Substitutions in an antibody Fv modelled against a HicB-like antitoxin

Target, from a bacterial protein containing a HicB-like antitoxin domain: MKFTIEVDQEIDGRWIAEILEIPGVLKYGNSQHEAIAQAEALALRVLAERIEEGEQLVEPISITFAA

Starting Fv: VH: QITLKESGPTLVKPTQTLTLTCTFSGFSLVLDNAGVSWIRQPPGKALEWLASIHVANEKYNNPSLKSRLTVTKDTSKNQVVLTMTNMDPVDTATYYCARGEVSRRYGLRFSIWGQGTLVTVSS VL: DIQMTQSPSSLSTSVGDRVTITCRASQDIRNYLAWYQQKPGKAPKLLIYAADNLESGVASRFSGSGSGTDFTFTISSLQPEDVATYFCQQWDIGAVTFGQGTKLEIK

Modelled complex:
């Protein structure tokens, strides 16, 4: 599965990253890298929650984050 | 059809802990990338946002009330629970739960609301 | 902490009139502003989101505009059923503030 990351800088200088395929996965960082890492981590937690709730993923599981 | 309904006590004594349950249907807090928020309104006054819970247990609290608030979800029952400690007469309000949608493009909006429940804090 | 100043606090006008309500944010909030209608004893109803996007099923006489700090809500031709209190709502990633409201009446 492939996730698209959008990253931008807020008015107050903080960076924000969003995973487009999961609306609501938004994370701040003090740098572009930090914001991206936080959004990736949240996306993985969303997938983990879905699997725990019974979602079956196509195997082998492959996860890609692209900007 | 999306619905939300608040339930819990309507009368609470000062210092007690309030527990409210939001029972919702027509969407999933796991699959639908939506959140549930708690918002209150004292009689004749403005709305005040309290807390939100989104996918993967992402939680946000009003900073002025953070130490008093806990929000949790039970995905098997389609429920979100708000706990608010040390209640005071100034906390008398109608408490709403609402479905929230958020994105970088459109911000946060509360598209569907429960009917609200009045909680009175009195001796 | 972002403050929202809504004006006027109350407004009385005639059926068919154009109604304008404003919200001012204490700092730049981009387009992260929504407008709600609330009738007595009822929950708020979302009308406008992201400053100028009409919520599905909402009448086209309602509109919004603005960005940054100054936002305007308009009813192009007031109808009897539009008697309500109107609120703006801002979002500053992780926090939400509502305006104090504008009570709209028909004279």
């Amino acid at each position: 599965m492939k996730f698209t990351i959008e990253v931008d800088q807020e008015i107050d200088g903080r960076w924000i990253a969003e995973i487009l395929e999961i609306p609501g996965v938004l994370k701040y960082g003090n740098s572009q890298h930090e914001a991206i890492a936080q959004a990736e981590a949240l996306a993985l937690r969303v997938l983990a929650e879905r699997i725990e709730e019974g979602e079956q993923l196509v195997e082998p599981i492959s996860i890609t984050f692209a900007a | 059809q999306i619905t939300l309904k608040e339930s819990g006590p309507t009368l609470v004594k000062p210092t007690q802990t309030l527990t409210l349950t939001c029972t919702f249907s027509g969407f999933s807090l796991v699959l639908d990338n939506a959140g549930v928020s708690w918002i209150r309104q004292p009689p004749g006054k403005a709305l005040e946002w309290l807390a939100s819970i989104h996918v993967a247990n992402e939680k946000y609290n009003n900073p002025s009330l953070k130490s008093r608030l806990t929000v949790t979800k039970d995905t098997s029952k389609n429920q979100v629970v708000l706990t608010m400690t040390n209640m005071d007469p100034v906390d008398t309000a109608t408490y709403y739960c609402a479905r929230g949608e958020v994105s970088r493009r459109y911000g946060l909006r509360f598209s569907i609301w429960g009917q609200g429940t009045l909680v009175t804090v009195s001796s | 902490d972002i403050q929202m100043t809504q004006s006027p606090s109350s407004l009385s006008t005639s059926v068919g009139d154009r109604v304008t309500i404003t919200c001012r944010a204490s700092q730049d909030i981009r387009n992260y502003l929504a407008w709600y209608q609330q009738k007595p004893g009822k929950a708020p109803k979302l009308l406008i989101y992201a400053a100028d996007n009409l919520e599905s099923g909402v009448a086209s006489r309602f509109s919004g505009s603005g960005s940054g700090t100054d936002f305007t809500f308009t009813i192009s031709s007031l109808q009897p059923e539009d008697v309500a209190t109107y609120f703006c709502q801002q979002w500053d990633i992780g926090a939400v503030t509502f305006g104090q409201g504008t009570k709209l009446e028909i004279k």

The site spanned a helix, including Leu42, Arg45, Val46, Glu49, Arg50 and Glu53, and a group of strands with their loops. The strands presented acidic Glu6, Asp8, Glu10 and Glu18, basic Arg14 and Lys27, and packing surfaces at Ile16, Leu26 and Tyr28. Target residues have no prefix, while antibody residues carry H: or L: for the heavy or light chain, each numbered sequentially. All structures and changes in binding described here were computed, and none was measured.

Each variant was made from and compared with the working design, the best so far, which was initially the starting Fv.

H:Ala56 to Leu with H:Tyr60 to Asp gave much lower predicted affinity. In CDR-H2, the alanine had rested against Arg45 and Val46, with a backbone hydrogen bond to Glu49. Leucine kept these contacts and also packed against Glu49, while position 60 had no stable partner in either form. Elsewhere, H:Val102 lost its backbone hydrogen bond to Gly24 and L:Trp91 left Leu26. Extra bulk against the helix may have shifted the antibody, though the new aspartate could also have contributed.

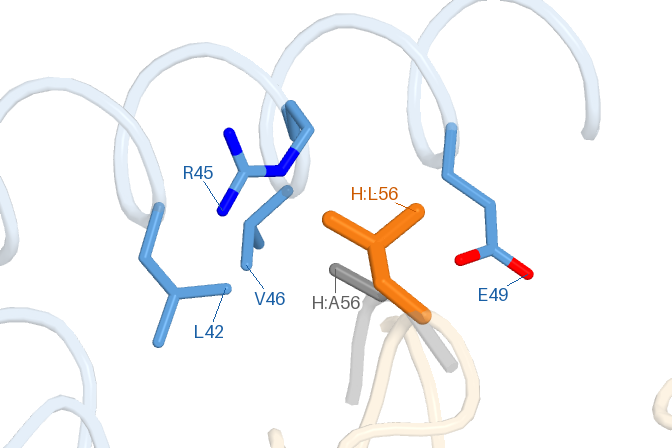
H:Ala56 to Leu beside Arg45, Val46 and Glu49, with the old side chain gray, the new one orange and target residues blue. Each close-up shows one of several predicted models, with close polar atoms joined by dashes; the text follows the consensus of the predictions, so the two can differ.

H:Leu31 to Phe with H:Asn33 to Gly was predicted to be beneficial and became the working design. In CDR-H1, leucine had touched only Arg50, whereas the broader ring reached Glu53 too. Glycine gave up the asparagine's hydrogen bond to Arg50 and its packing against Ile22 and Pro23, merely grazing Pro23 and Gly24. The bond between H:Val102 and Gly24 also disappeared. Aromatic packing may have outweighed these losses, but neither substitution was tested alone.

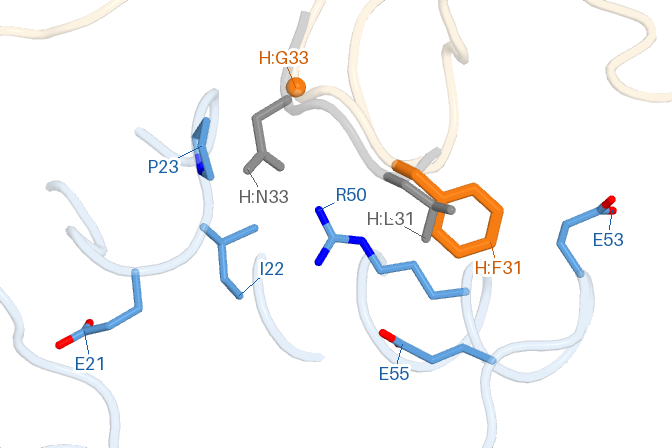
H:Leu31 to Phe and H:Asn33 to Gly, with Ile22, Pro23, Arg50 and Glu53.

H:Arg104 to Ile, in CDR-H3, left predicted affinity about the same. Salt bridges to Glu6 and Asp8 were lost, but isoleucine lay against Glu6, Ala17 and Glu18 as well as Ile16, and the backbone hydrogen bond to Glu18 survived. Wider packing apparently made up for the missing charge.

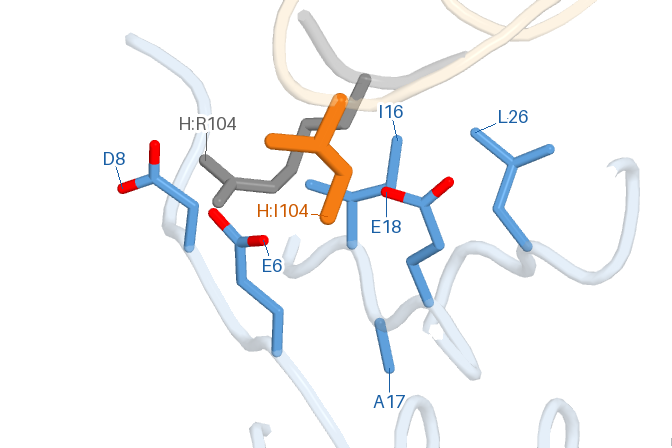
H:Arg104 to Ile, with Glu6, Asp8, Ile16, Ala17 and Glu18.

In CDR-L3, L:Asp92 to Glu with L:Ile93 to Pro was predicted to be neutral. The longer acid turned a glancing contact with Arg14 into a salt bridge, but came close to the similarly charged Asp12. Proline retained the isoleucine's contact with Tyr28 and lost that with Glu10. Gains and losses may have cancelled.

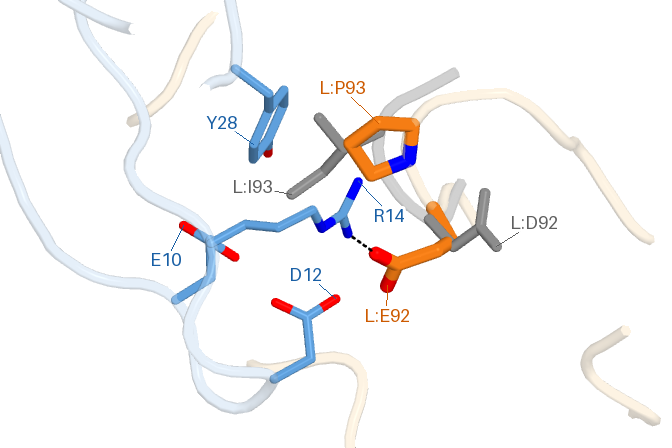
L:Asp92 to Glu and L:Ile93 to Pro, with Glu10, Asp12, Arg14 and Tyr28.

Combining H:Arg104 to Asp with L:Trp91 to Tyr lowered predicted affinity. Aspartate kept none of the arginine's contacts, plausibly because Glu6 and Asp8 repelled it, and tyrosine did not replace the larger tryptophan on Leu26. H:Val102 also left Leu26, L:Ile93 left Glu10, and H:Val30 lost its backbone hydrogen bond to Arg50. Either substitution could have caused this wider disruption.

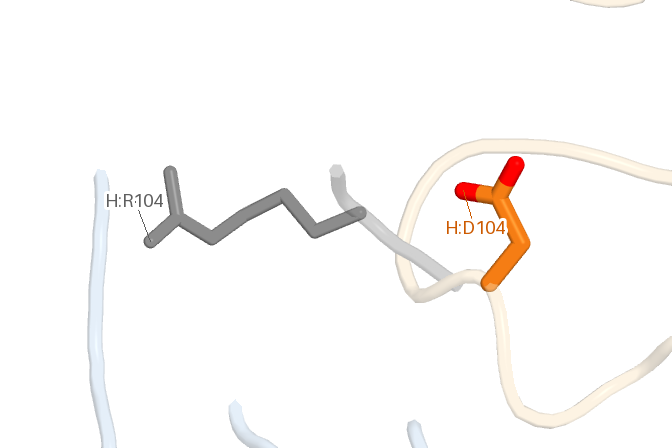
H:Arg104 to Asp, with the previous binder superimposed on the new pose and no target residue near enough to draw.

With H:Arg104 to Lys and L:Arg30 to Lys, predicted affinity was higher, and both were carried forward. H:Lys104 preserved the salt bridges to Glu6 and Asp8 and the backbone bond to Glu18, while extending its packing from Ile16 to Glu6 and Glu18. In CDR-L1, L:Lys30 gave up a bridge to Asp8 but both paired with and lay against Glu10. L:Asp92 gained a bridge to Arg14, and L:Ile93 lost touch with Glu10. Lysine's slender chain may combine charge pairing with a closer fit here, although the contribution of each position is unknown.

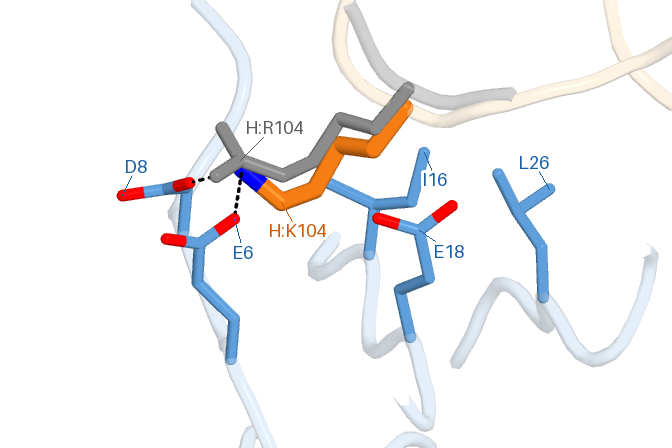
H:Arg104 to Lys, with Glu6, Asp8, Ile16 and Glu18.

H:Ala56 to Tyr with L:Ile93 to Met made little difference to predicted affinity. Tyrosine lay against Arg45 and Glu49, losing the Val46 contact and the backbone bond to Glu49. Methionine reached beyond Tyr28 to Glu10 and Arg14, and H:Val55 gained contact with Gly24. This packing may have offset the losses, which included salt bridges from H:Glu58 to Arg45 and from L:Asp92 to Arg14.

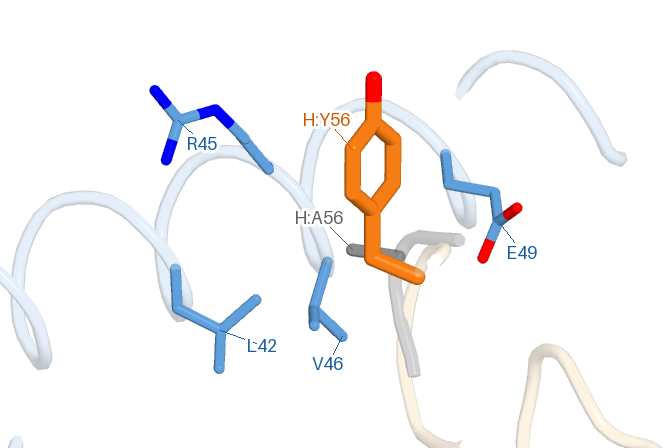
H:Ala56 to Tyr, with Leu42, Arg45, Val46 and Glu49.

On its own, H:Lys104 to Phe was predicted to be deleterious. The ring packed against Asp8, Ile16 and Glu18, and the backbone bond remained, but the salt bridges to Glu6 and Asp8 were gone. Packing alone had sufficed for isoleucine to match arginine, but it seemingly could not match a lysine that supplied both packing and charge.

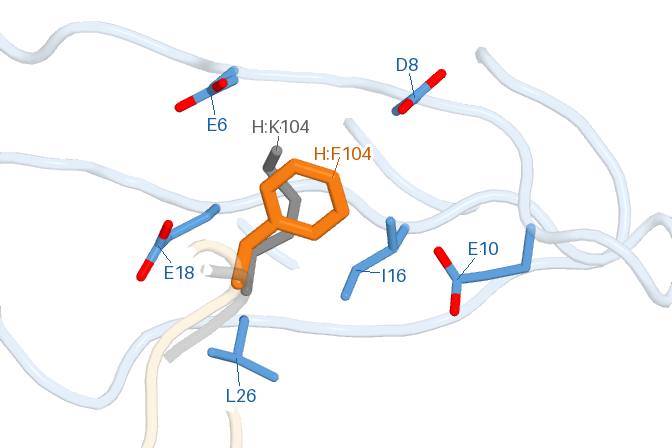
H:Lys104 to Phe, with Glu6, Asp8, Ile16 and Glu18.

H:Ala56 to Thr with H:Tyr60 to Phe resulted in lower predicted affinity. Threonine still touched Arg45 and Val46 but lacked the backbone bond to Glu49, and phenylalanine lost the tyrosine's faint contact with Lys27. H:Val55 gained contact with Gly24. A branched side chain may sit awkwardly against the helix, though removal of the hydroxyl at position 60 could also be responsible.

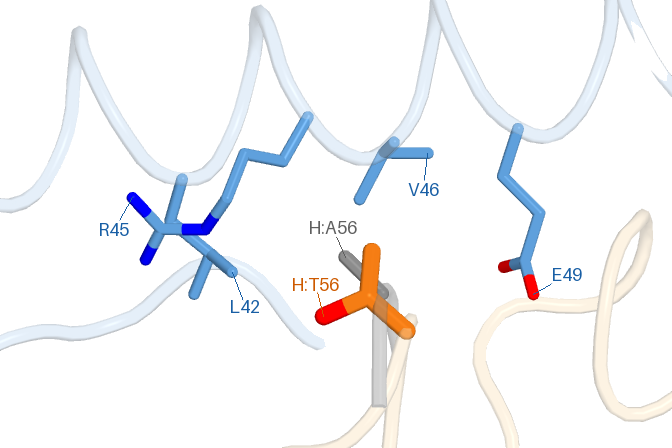
H:Ala56 to Thr, with Leu42, Arg45, Val46 and Glu49.

For L:Ile93 to Thr, the prediction was neutral. Threonine stayed against Tyr28 and added a hydrogen bond to Arg14, which perhaps only repaid the cost of taking its hydroxyl out of water.

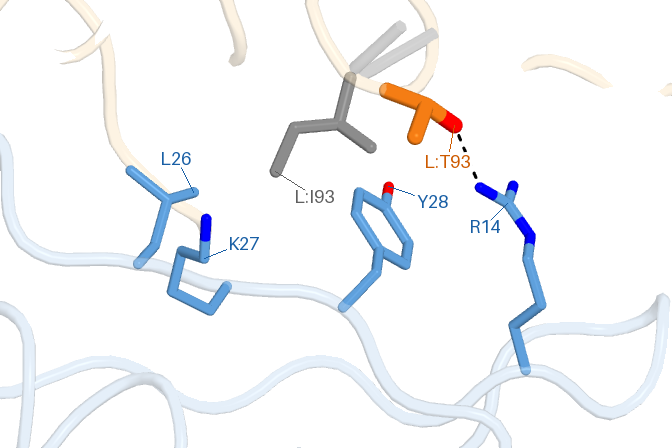
L:Ile93 to Thr, with Arg14 and Tyr28.

L:Ile93 to Glu raised predicted affinity and entered the working design. Glutamate maintained the packing against Tyr28 and formed a salt bridge with Arg14, while H:Val55 gained contact with Gly24. Since threonine's uncharged bond to the same arginine had made little difference, charge pairing is the likely source of the gain.

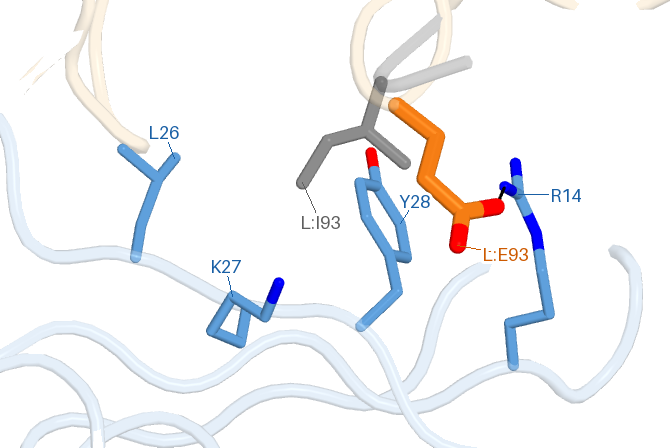
L:Ile93 to Glu, with Arg14 and Tyr28.

After H:Phe31 to Tyr with L:Asp28 to Glu, predicted affinity was essentially unchanged. Phenylalanine had by now been contacting Arg50, Glu53 and Glu55. Tyrosine lost Glu53 but added a backbone hydrogen bond to Arg50, and H:Val55 left Gly24. Either acid at L:28 rested against Ile11, suggesting that the extra length offered little.

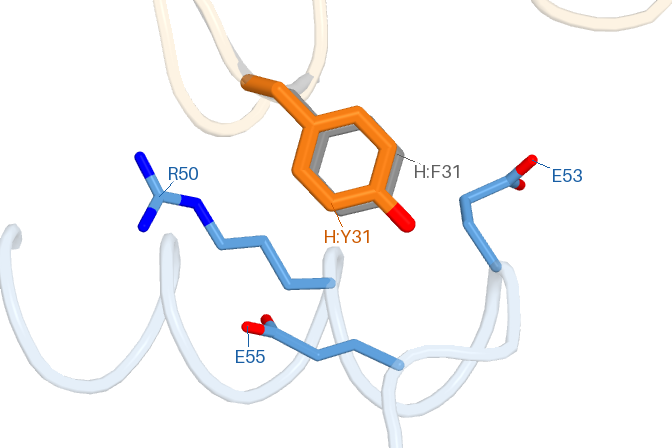
H:Phe31 to Tyr, with Arg50, Glu53 and Glu55.

H:Val30 to Asp with H:Val55 to Phe was predicted to be strongly deleterious. H:Val30 had packed against Glu49, Arg50 and Glu53. Aspartate kept the backbone bond to Arg50 but no longer packed against it, and brought a negative charge close to both glutamates. At position 55, phenylalanine retained Gly24 and Val46, left Leu42 and spread over Ile22, Pro23 and Val25. H:Ala56 regained a backbone bond to Glu49, absent from the working design by then, and H:Val102 touched Gly24. Repulsion probably outweighed the added contacts, although the bulky ring may share the blame.

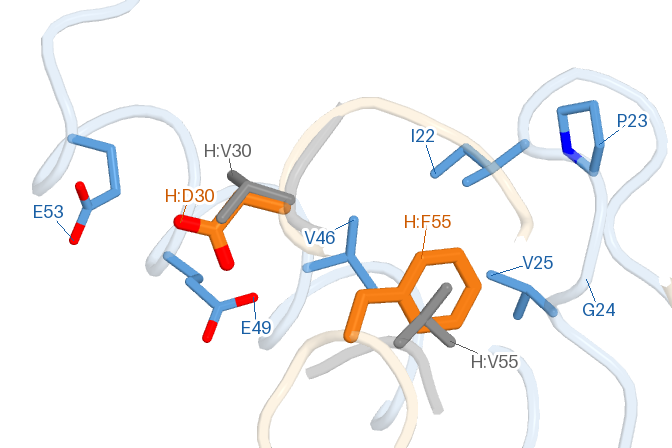
H:Val30 to Asp and H:Val55 to Phe, with Ile22 through Val25, Val46, Glu49 and Glu53.

H:Phe31 to Tyr alone was predicted to be neutral. It again exchanged packing against Glu53 for a backbone bond to Arg50, and this time L:Asp28 lost contact with Ile11. The two rings appeared interchangeable, and phenylalanine stayed.

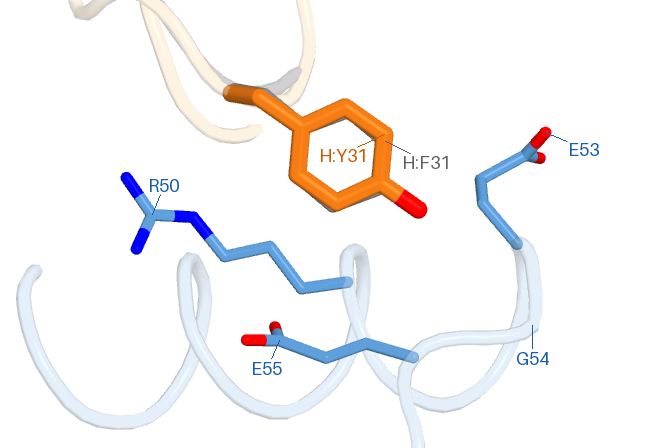
H:Phe31 to Tyr, with Arg50, Glu53, Gly54 and Glu55.

Pairing H:Arg109 to Tyr with L:Glu93 to Tyr gave lower predicted affinity. Position 109, in CDR-H3, had no lasting target contact before or after, so contacts cannot explain any effect it had. L:Tyr93 packed against Lys27 and Tyr28 but forfeited the Arg14 salt bridge, a plausible cause of the decline. H:Val55 also left Gly24 and Leu42, and L:Lys30 stopped packing against Glu10, although H:Ala56 recovered its bond to Glu49.

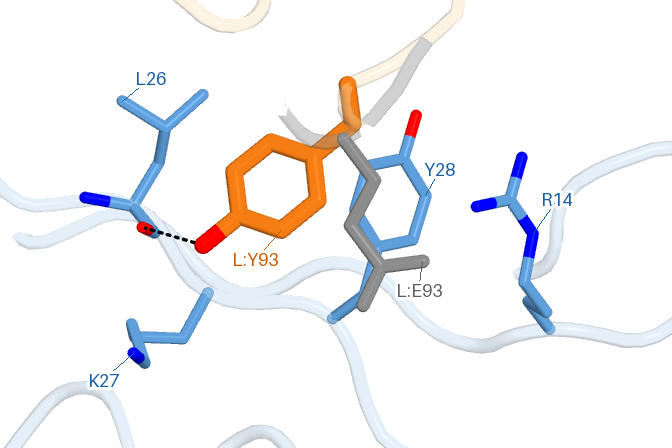
L:Glu93 to Tyr, with Arg14, Lys27 and Tyr28.

With H:Ala56 to Leu and L:Glu93 to Tyr, predicted affinity was far lower. Leucine kept Arg45 but traded Val46 for Leu42 and Glu49. Tyrosine hydrogen-bonded to Glu10 and packed against Glu10, Ile16 and Tyr28, again without the Arg14 bridge. H:Glu58 lost its bridge to Arg45, H:Val55 left Leu42, and H:Phe31 left Glu55. Crowding at the helix may have compounded the loss of charge pairing.

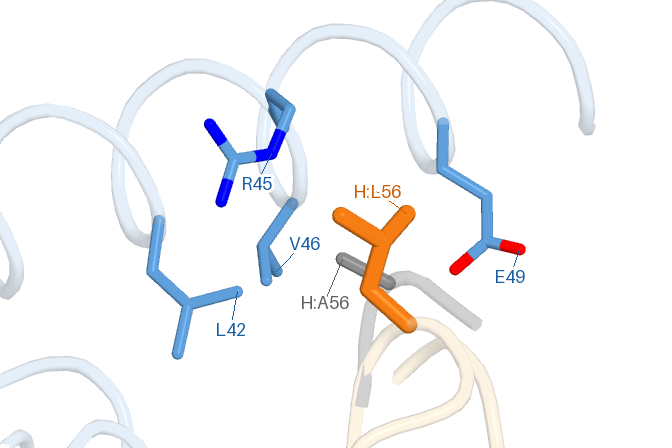
H:Ala56 to Leu, with Leu42, Arg45, Val46 and Glu49.

The best design overall combined H:Leu31 to Phe, H:Asn33 to Gly, H:Arg104 to Lys, L:Arg30 to Lys and L:Ile93 to Glu. Its predicted affinity was much higher than that of the starting Fv, and its interface was modelled with confidence.

Final Fv: VH: QITLKESGPTLVKPTQTLTLTCTFSGFSLVFDGAGVSWIRQPPGKALEWLASIHVANEKYNNPSLKSRLTVTKDTSKNQVVLTMTNMDPVDTATYYCARGEVSKRYGLRFSIWGQGTLVTVSS VL: DIQMTQSPSSLSTSVGDRVTITCRASQDIKNYLAWYQQKPGKAPKLLIYAADNLESGVASRFSGSGSGTDFTFTISSLQPEDVATYFCQQWDEGAVTFGQGTKLEIK

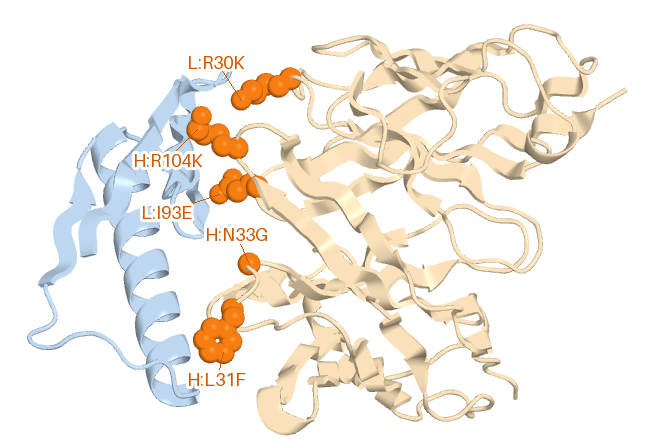
The final complex, with the target pale blue, the binder pale orange and side chains that differ from the start as orange spheres.

Along the strands, the predictions favored charged side chains that also pack: lysine at H:104 for Glu6 and Asp8, lysine at L:30 for Glu10, and glutamate at L:93 for Arg14 and Tyr28, supported by L:Asp92. Of these gains, only the glutamate's was isolated by a single substitution. L:Trp91 and H:Val102 supplied nonpolar cover for Leu26.

Along the helix, they favored an aromatic ring at H:31 together with glycine at H:33, and compact nonpolar residues at H:30, H:55 and H:56. Salt bridges from H:Glu58 to Lys27 and Arg45, and from framework H:Lys73 to Glu49, completed this side. Mostly on the evidence of paired substitutions, the predictions argued against acids at H:30 or H:104, where they face like charges, and against trading the salt bridges at H:104 or L:93 for an aromatic ring. Enlarging H:Ala56 never featured in a predicted improvement, and both variants with leucine there had much lower predicted affinity.